The target is a NIPSNAP domain-containing protein from Alphaproteobacteria.

Target sequence: MFEFRFYSVAPGRMASELALVHDMGFAGAPEEPGGPPAHAGSLWDRYGVHRPLGSWAVLSGRQAPGFLYIIRWNSMKERDERFPRFWTDPFWRARRAELTDGQPLVDSIETWLLEPSAAWCKAGTDPVPGPVGGVHELRIENVLNGSQAEAADRLGGVDLPALRELGARLLGVFEVTIGPERPRFVTLLAWPDLDTQQRAWFAMDRHPVVRAQRERERRRHGRDLLGPADAYLLEPISWNLPHADLGVAP

Starting minibinder sequence: MYEILRLFYLLFRKYRDDAEILREIDRAHNYIYRNGGGSDTPENIREVRRFVRRINREYERRRRRR

All structures and changes in binding here come from computation, not measurement.

## Trial 1

Binder Y9, in helix 1, rests on target L59, V135, L194 and L233; binder D26, in helix 2, meets target P11. How does Y9F/D26A change predicted binding?

Prediction: It boosts binding, and this becomes the working design. Both positions keep their partners. Shedding a hydroxyl and a charge probably suits these nonpolar surfaces, though neither substitution is tested alone.

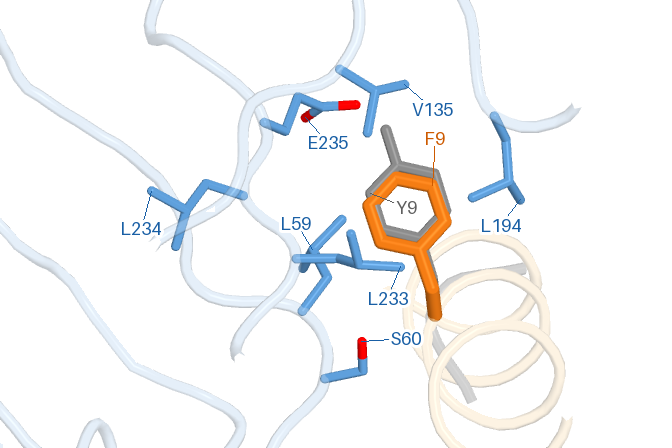
Y9F among target L59, V135, L194 and L233, with the old side chain gray, the new one orange and target residues blue. Only one of the repeated predictions is pictured each time, with dashes for its possible hydrogen bonds; a bond that most other predictions lack is treated as absent in the text.

## Trial 2

Binder Y2, in the opening loop, hydrogen-bonds to target R139, while helix 1's L5, F9 and F12 cover a patch including target L59 and L233. Does Y2W/L5S/F9L/F12K lose predicted affinity?

Prediction: Yes, much affinity is lost. No reliable bound arrangement emerges, perhaps because polar side chains replace two hydrophobic ones.

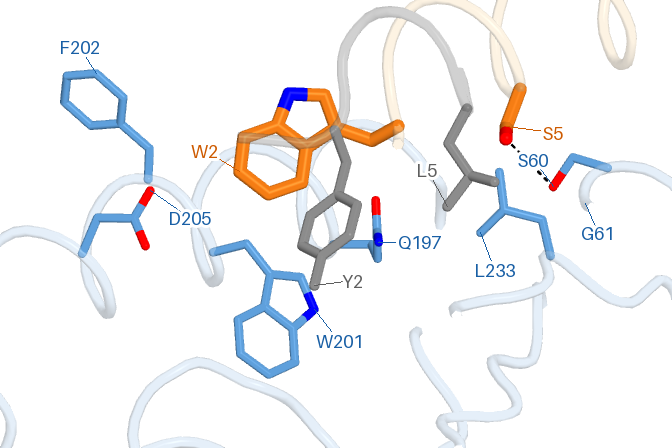
Y2W and L5S near target S60, W201 and L233.

## Trial 3

Binder L5 lies against target S60, A231 and L233, beside the patch holding binder F9. Is predicted binding enhanced by L5K/F9Y?

Prediction: No, diminished. K5 forms a salt bridge with target D230 and a hydrogen bond to A231's backbone, but leaves L233; Y9 loses target V135. The polar gains apparently fail to repay the lost packing.

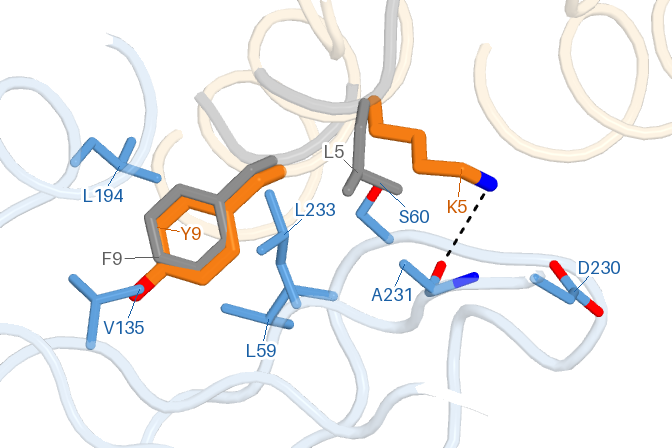
L5K and F9Y with target V135, D230, A231 and L233.

## Trial 4

Binder F9 occupies the hydrophobic patch, while L22 in helix 2 grazes target P11 and G12. What does F9M/L22F do to predicted binding?

Prediction: It erodes binding severely. M9 keeps the same partners and F22 reaches target P65, but binder F12 and R13 lose contact with target A64 and L59, respectively. Flexible methionine may fill the patch less well, or F22 may displace its neighbors.

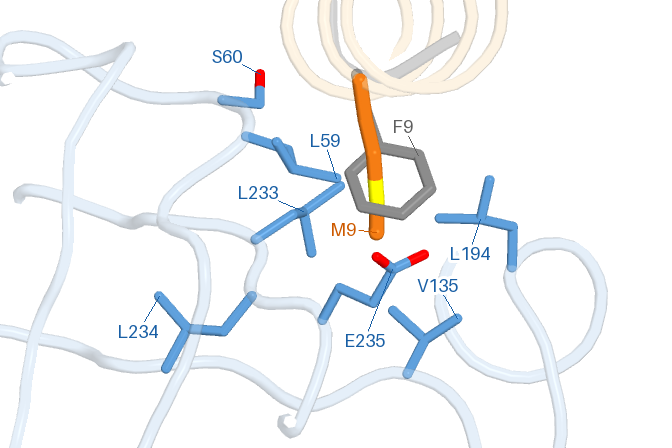
F9M among target L59, V135, L194 and L233.

## Trial 5

Binder Y2 leans on target W201, binder E3 brushes target Q198, and binder L5 and F9 share target L233. Does Y2Q/E3Q/L5F/F9M give up predicted affinity?

Prediction: Yes, a great deal. The binder's placement becomes uncertain, plausibly because three closely fitted side chains change shape together.

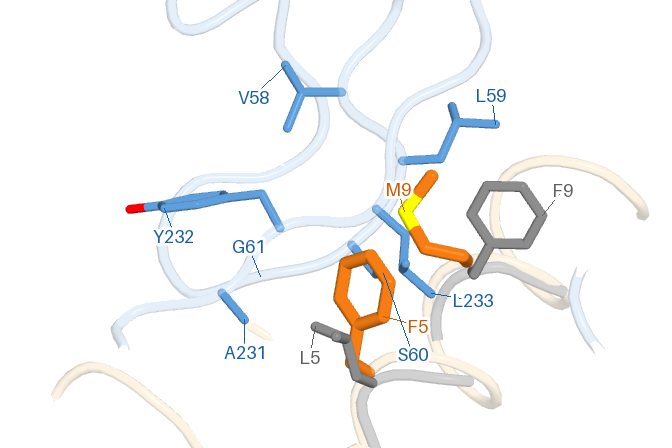
L5F and F9M, overlaid on the working design's pose, near target L59, S60 and L233.

## Trial 6

Binder H29 hydrogen-bonds to target G61's backbone, and binder Y33 covers target G61 and R62. Binder F9 sits on the hydrophobic patch, L22 at the interface's edge. Does F9I/L22F/H29N/Y33E enhance predicted binding?

Prediction: No, it is greatly diminished, with no dependable model of the complex. Removing rings from both helices may sacrifice too much packing.

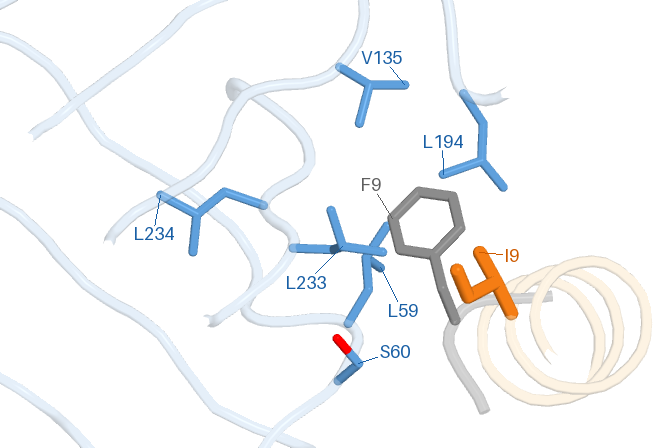
F9I beside target L59, V135, L194 and L233.

## Trial 7

Binder R16, in a loop, forms a salt bridge with target E235; binder N30, in helix 2, skims target R62 and A64. How does R16Q/N30I affect predicted binding?

Prediction: It erodes binding. Q16 hardly reaches E235, and I30 finds no lasting partner. The likely cost is losing the charge pair with little in return.

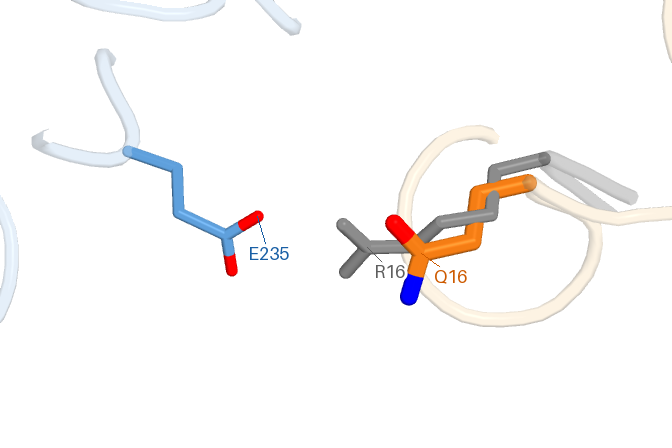
R16Q near target E235.

## Trial 8

Binder E3, in helix 1, only brushes target Q198, while binder R16 pairs with target E235. Does E3D/R16K lose predicted affinity?

Prediction: No, affinity is roughly preserved, and the working design stays. D3 hydrogen-bonds to Q198 and binder R6 pairs with target D195, but the E235 bridge goes and contacts at the binder's tip rearrange. Gains and losses seem to cancel.

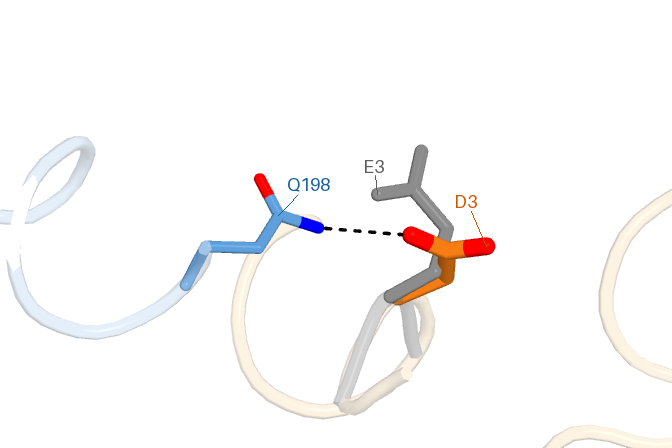
E3D beside target Q198.

## Trial 9

Binder Y2 hydrogen-bonds to target R139 and, through its backbone, Q198. Binder H29 touches target G61 and A64. Is predicted binding enhanced by Y2W/H29Q?

Prediction: No, sharply diminished. W2 still rests on target W201 and A231 but loses both hydrogen bonds, whereas Q29 bonds to the G61 and A64 backbones. Tryptophan, bulkier and lacking tyrosine's hydroxyl, is the likelier cause.

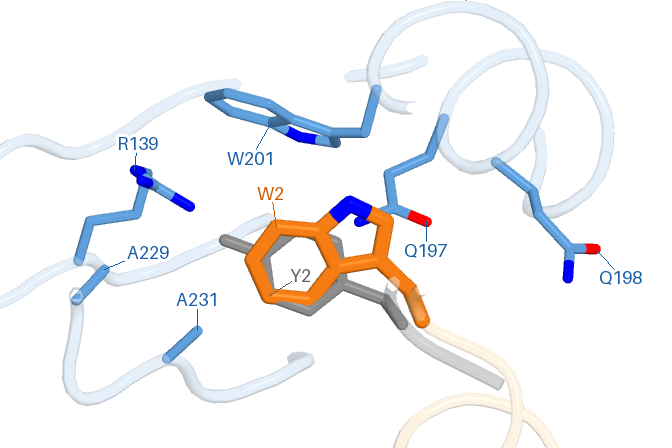
Y2W among target R139, Q198, W201 and A231.

## Trial 10

The rings of binder Y2 and F9 lie on target W201 and the L59 patch, respectively. How does Y2N/F9I change predicted binding?

Prediction: It erodes binding badly. The binder cannot be placed with confidence; the smaller side chains probably leave both sites underfilled.

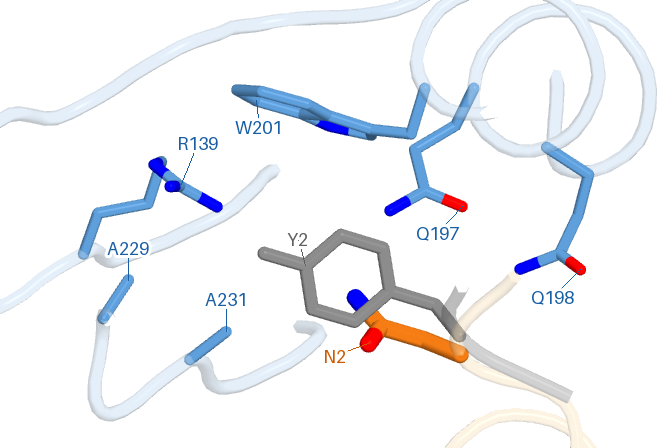
Y2N, overlaid on the working design's pose, near target R139, Q198 and W201.

## Trial 11

Binder R13, in helix 1, lies against target L59, and binder H29 bonds to target G61's backbone. Does R13Y/H29F lose predicted affinity?

Prediction: Yes, the loss is large. No trustworthy contacts are available to explain it, although phenylalanine's side chain cannot make histidine's hydrogen bond.

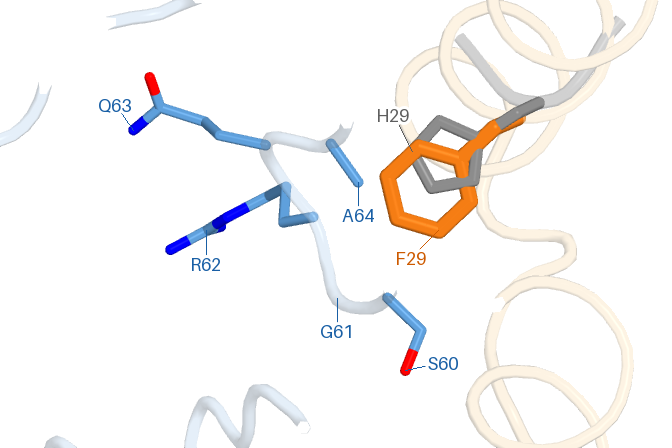
H29F, overlaid on the working design's pose, near target G61, R62 and A64.

## Trial 12

Binder L5 contacts target S60, A231 and L233, sharing the last with binder F9. Does L5Q/F9Y enhance predicted binding?

Prediction: No, it is greatly diminished. Y9 keeps the same partners. Q5 hydrogen-bonds to A231's backbone but packs only against L233. This site seems to prefer a nonpolar side chain; lysine's salt bridge may have softened the loss in trial 3.

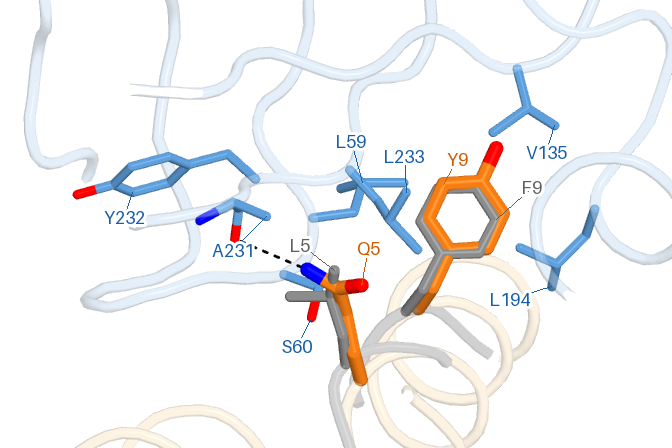
L5Q and F9Y with target L59, S60, A231 and L233.

## Trial 13

Binder R16 pairs with target E235. Along helix 2, R23 meets target P11, H29 bonds to target G61, and N30 skims target R62 and A64. What does R16Y/R23A/H29Q/N30R do to predicted binding?

Prediction: It boosts binding, and all four substitutions enter the working design. R30 hydrogen-bonds to the backbones of target V9, A64 and P65 and forms a salt bridge with D107. Q29 keeps the G61 bond, A23 keeps P11, and Y16 has no stable partner. Arginine's reach and multiple donors probably outweigh the lost bridge, though its contribution is not isolated.

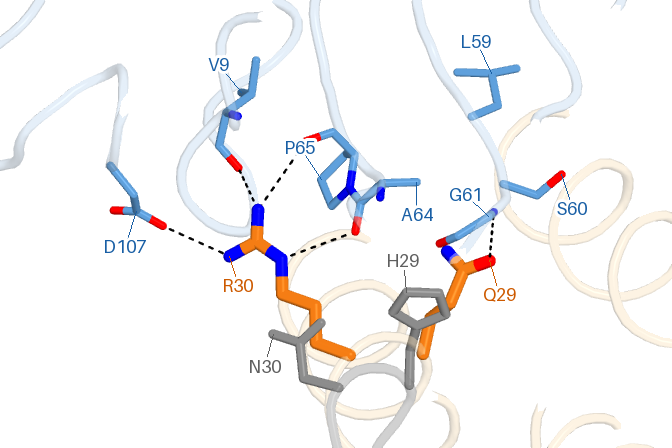
N30R and H29Q with target V9, G61, A64, P65 and D107.

## Trial 14

Binder L5 sits against target A231 through L233, binder F12 against target L59 and P65, and binder A23 and A26 against target P11. Does L5F/F12I/A23W/A26F lose predicted affinity?

Prediction: Yes, heavily. No convincing complex emerges, possibly because three new rings crowd snug positions.

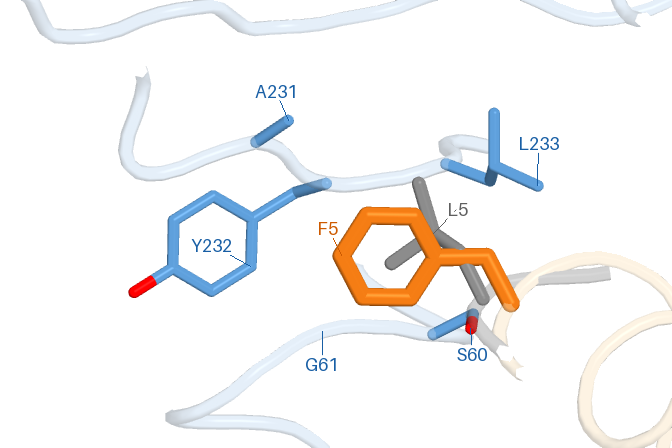
L5F near target S60, A231, Y232 and L233.

## Trial 15

Binder L5 and Q29 both touch target S60, and binder E3 grazes target Q198. Binder E47, in helix 3, has no regular partner. Is predicted binding enhanced by E3I/L5Q/Q29H/E47A?

Prediction: No, strongly diminished. I3 and A47 add nothing, and H29 keeps the bond to target G61. Q5 again trades packing for a hydrogen bond, while binder Y2 loses its bonds to target R139 and Q198. Leucine may help seat the binder's tip.

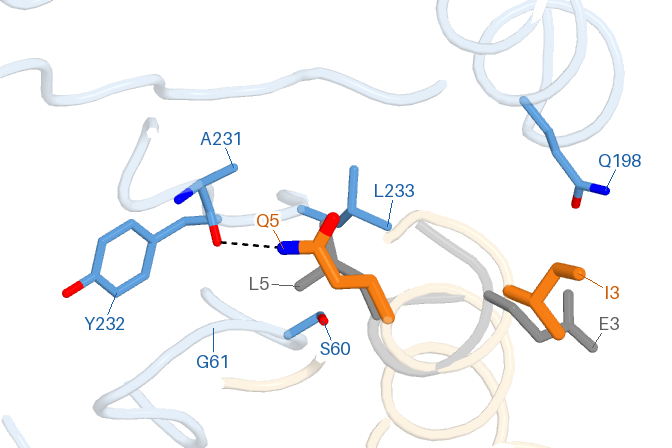
L5Q and E3I near target S60, Q198, A231 and L233.

## Trial 16

Binder F9 covers the hydrophobic patch, and binder Q29 reaches target S60 and G61. How does F9L/Q29S affect predicted binding?

Prediction: It erodes binding steeply, leaving the bound position unclear. Leucine may cover too little of the patch, and serine may fall short of G61.

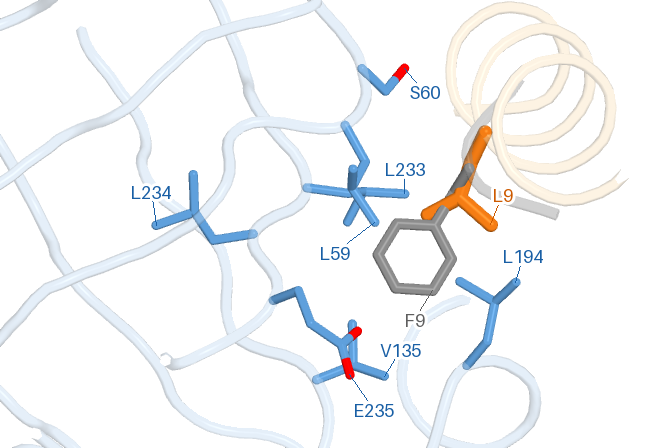
F9L among target L59, V135, L194 and L233.

## Trial 17

Binder Y2 bonds to target R139, binder F12 rests on target L59 and P65, binder R13 now pairs with target E235, and binder A19 grazes target G12. Does Y2V/F12L/R13E/A19S lose predicted affinity?

Prediction: Yes, much is lost. The modelled complex is unreliable, but two rings are gone and E13 could repel E235.

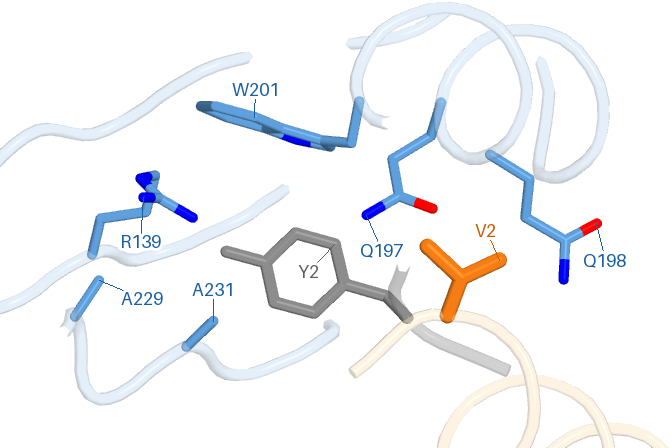
Y2V near target R139, Q198 and W201.

## Trial 18

Binder R13 forms a salt bridge with target E235, while binder L22 just reaches target G12. Does R13P/L22I enhance predicted binding?

Prediction: No, it is far weaker, with no clear placement. Proline cannot form the salt bridge and probably distorts helix 1.

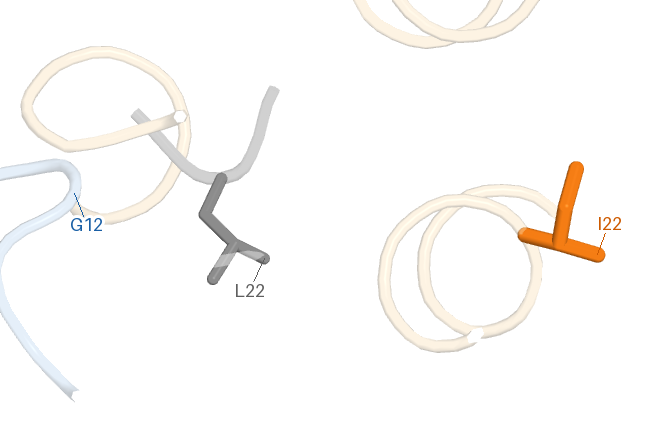
L22I, overlaid on the working design's pose, near target G12.

## What the predictions favor

The best design combines trials 1 and 13, giving Y9F/R16Y/R23A/D26A/H29Q/N30R, and is predicted to bind far better than the start.

Final sequence: MYEILRLFFLLFRKYYDDAEILAEIARAQRYIYRNGGGSDTPENIREVRRFVRRINREYERRRRRR

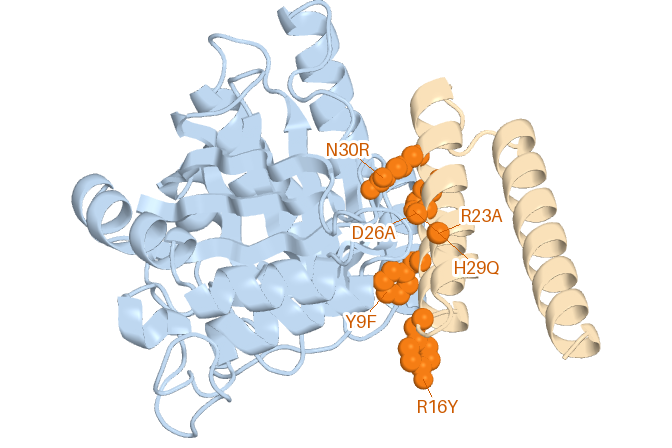
The final complex, with the target pale blue, the binder pale orange and side chains that differ from the start as orange spheres.

The predictions favor a hydrophobic face on helix 1: leucine at position 5 against target A231 through L233, phenylalanine at 9 on target L59, V135, L194 and L233, and phenylalanine at 12 on target L59 and P65. Tyrosine at 2 supplies both a ring for target W201 and a hydroxyl for target R139.

On helix 2, they favor alanines at 23 and 26 against target P11, glutamine or histidine at 29 to bond with target G61's backbone, and arginine at 30 to reach target D107 and nearby backbone. Arginine at 13 or 16 complements target E235.

Because substitutions always come in groups, individual preferences remain inferences. The predictions argue against polar or aromatic residues at 5, nonaromatic residues at 9, replacing Y2 or F12, bulky rings facing target P11, and proline in helix 1. They generally favor keeping close nonpolar packing over trading it for another hydrogen bond.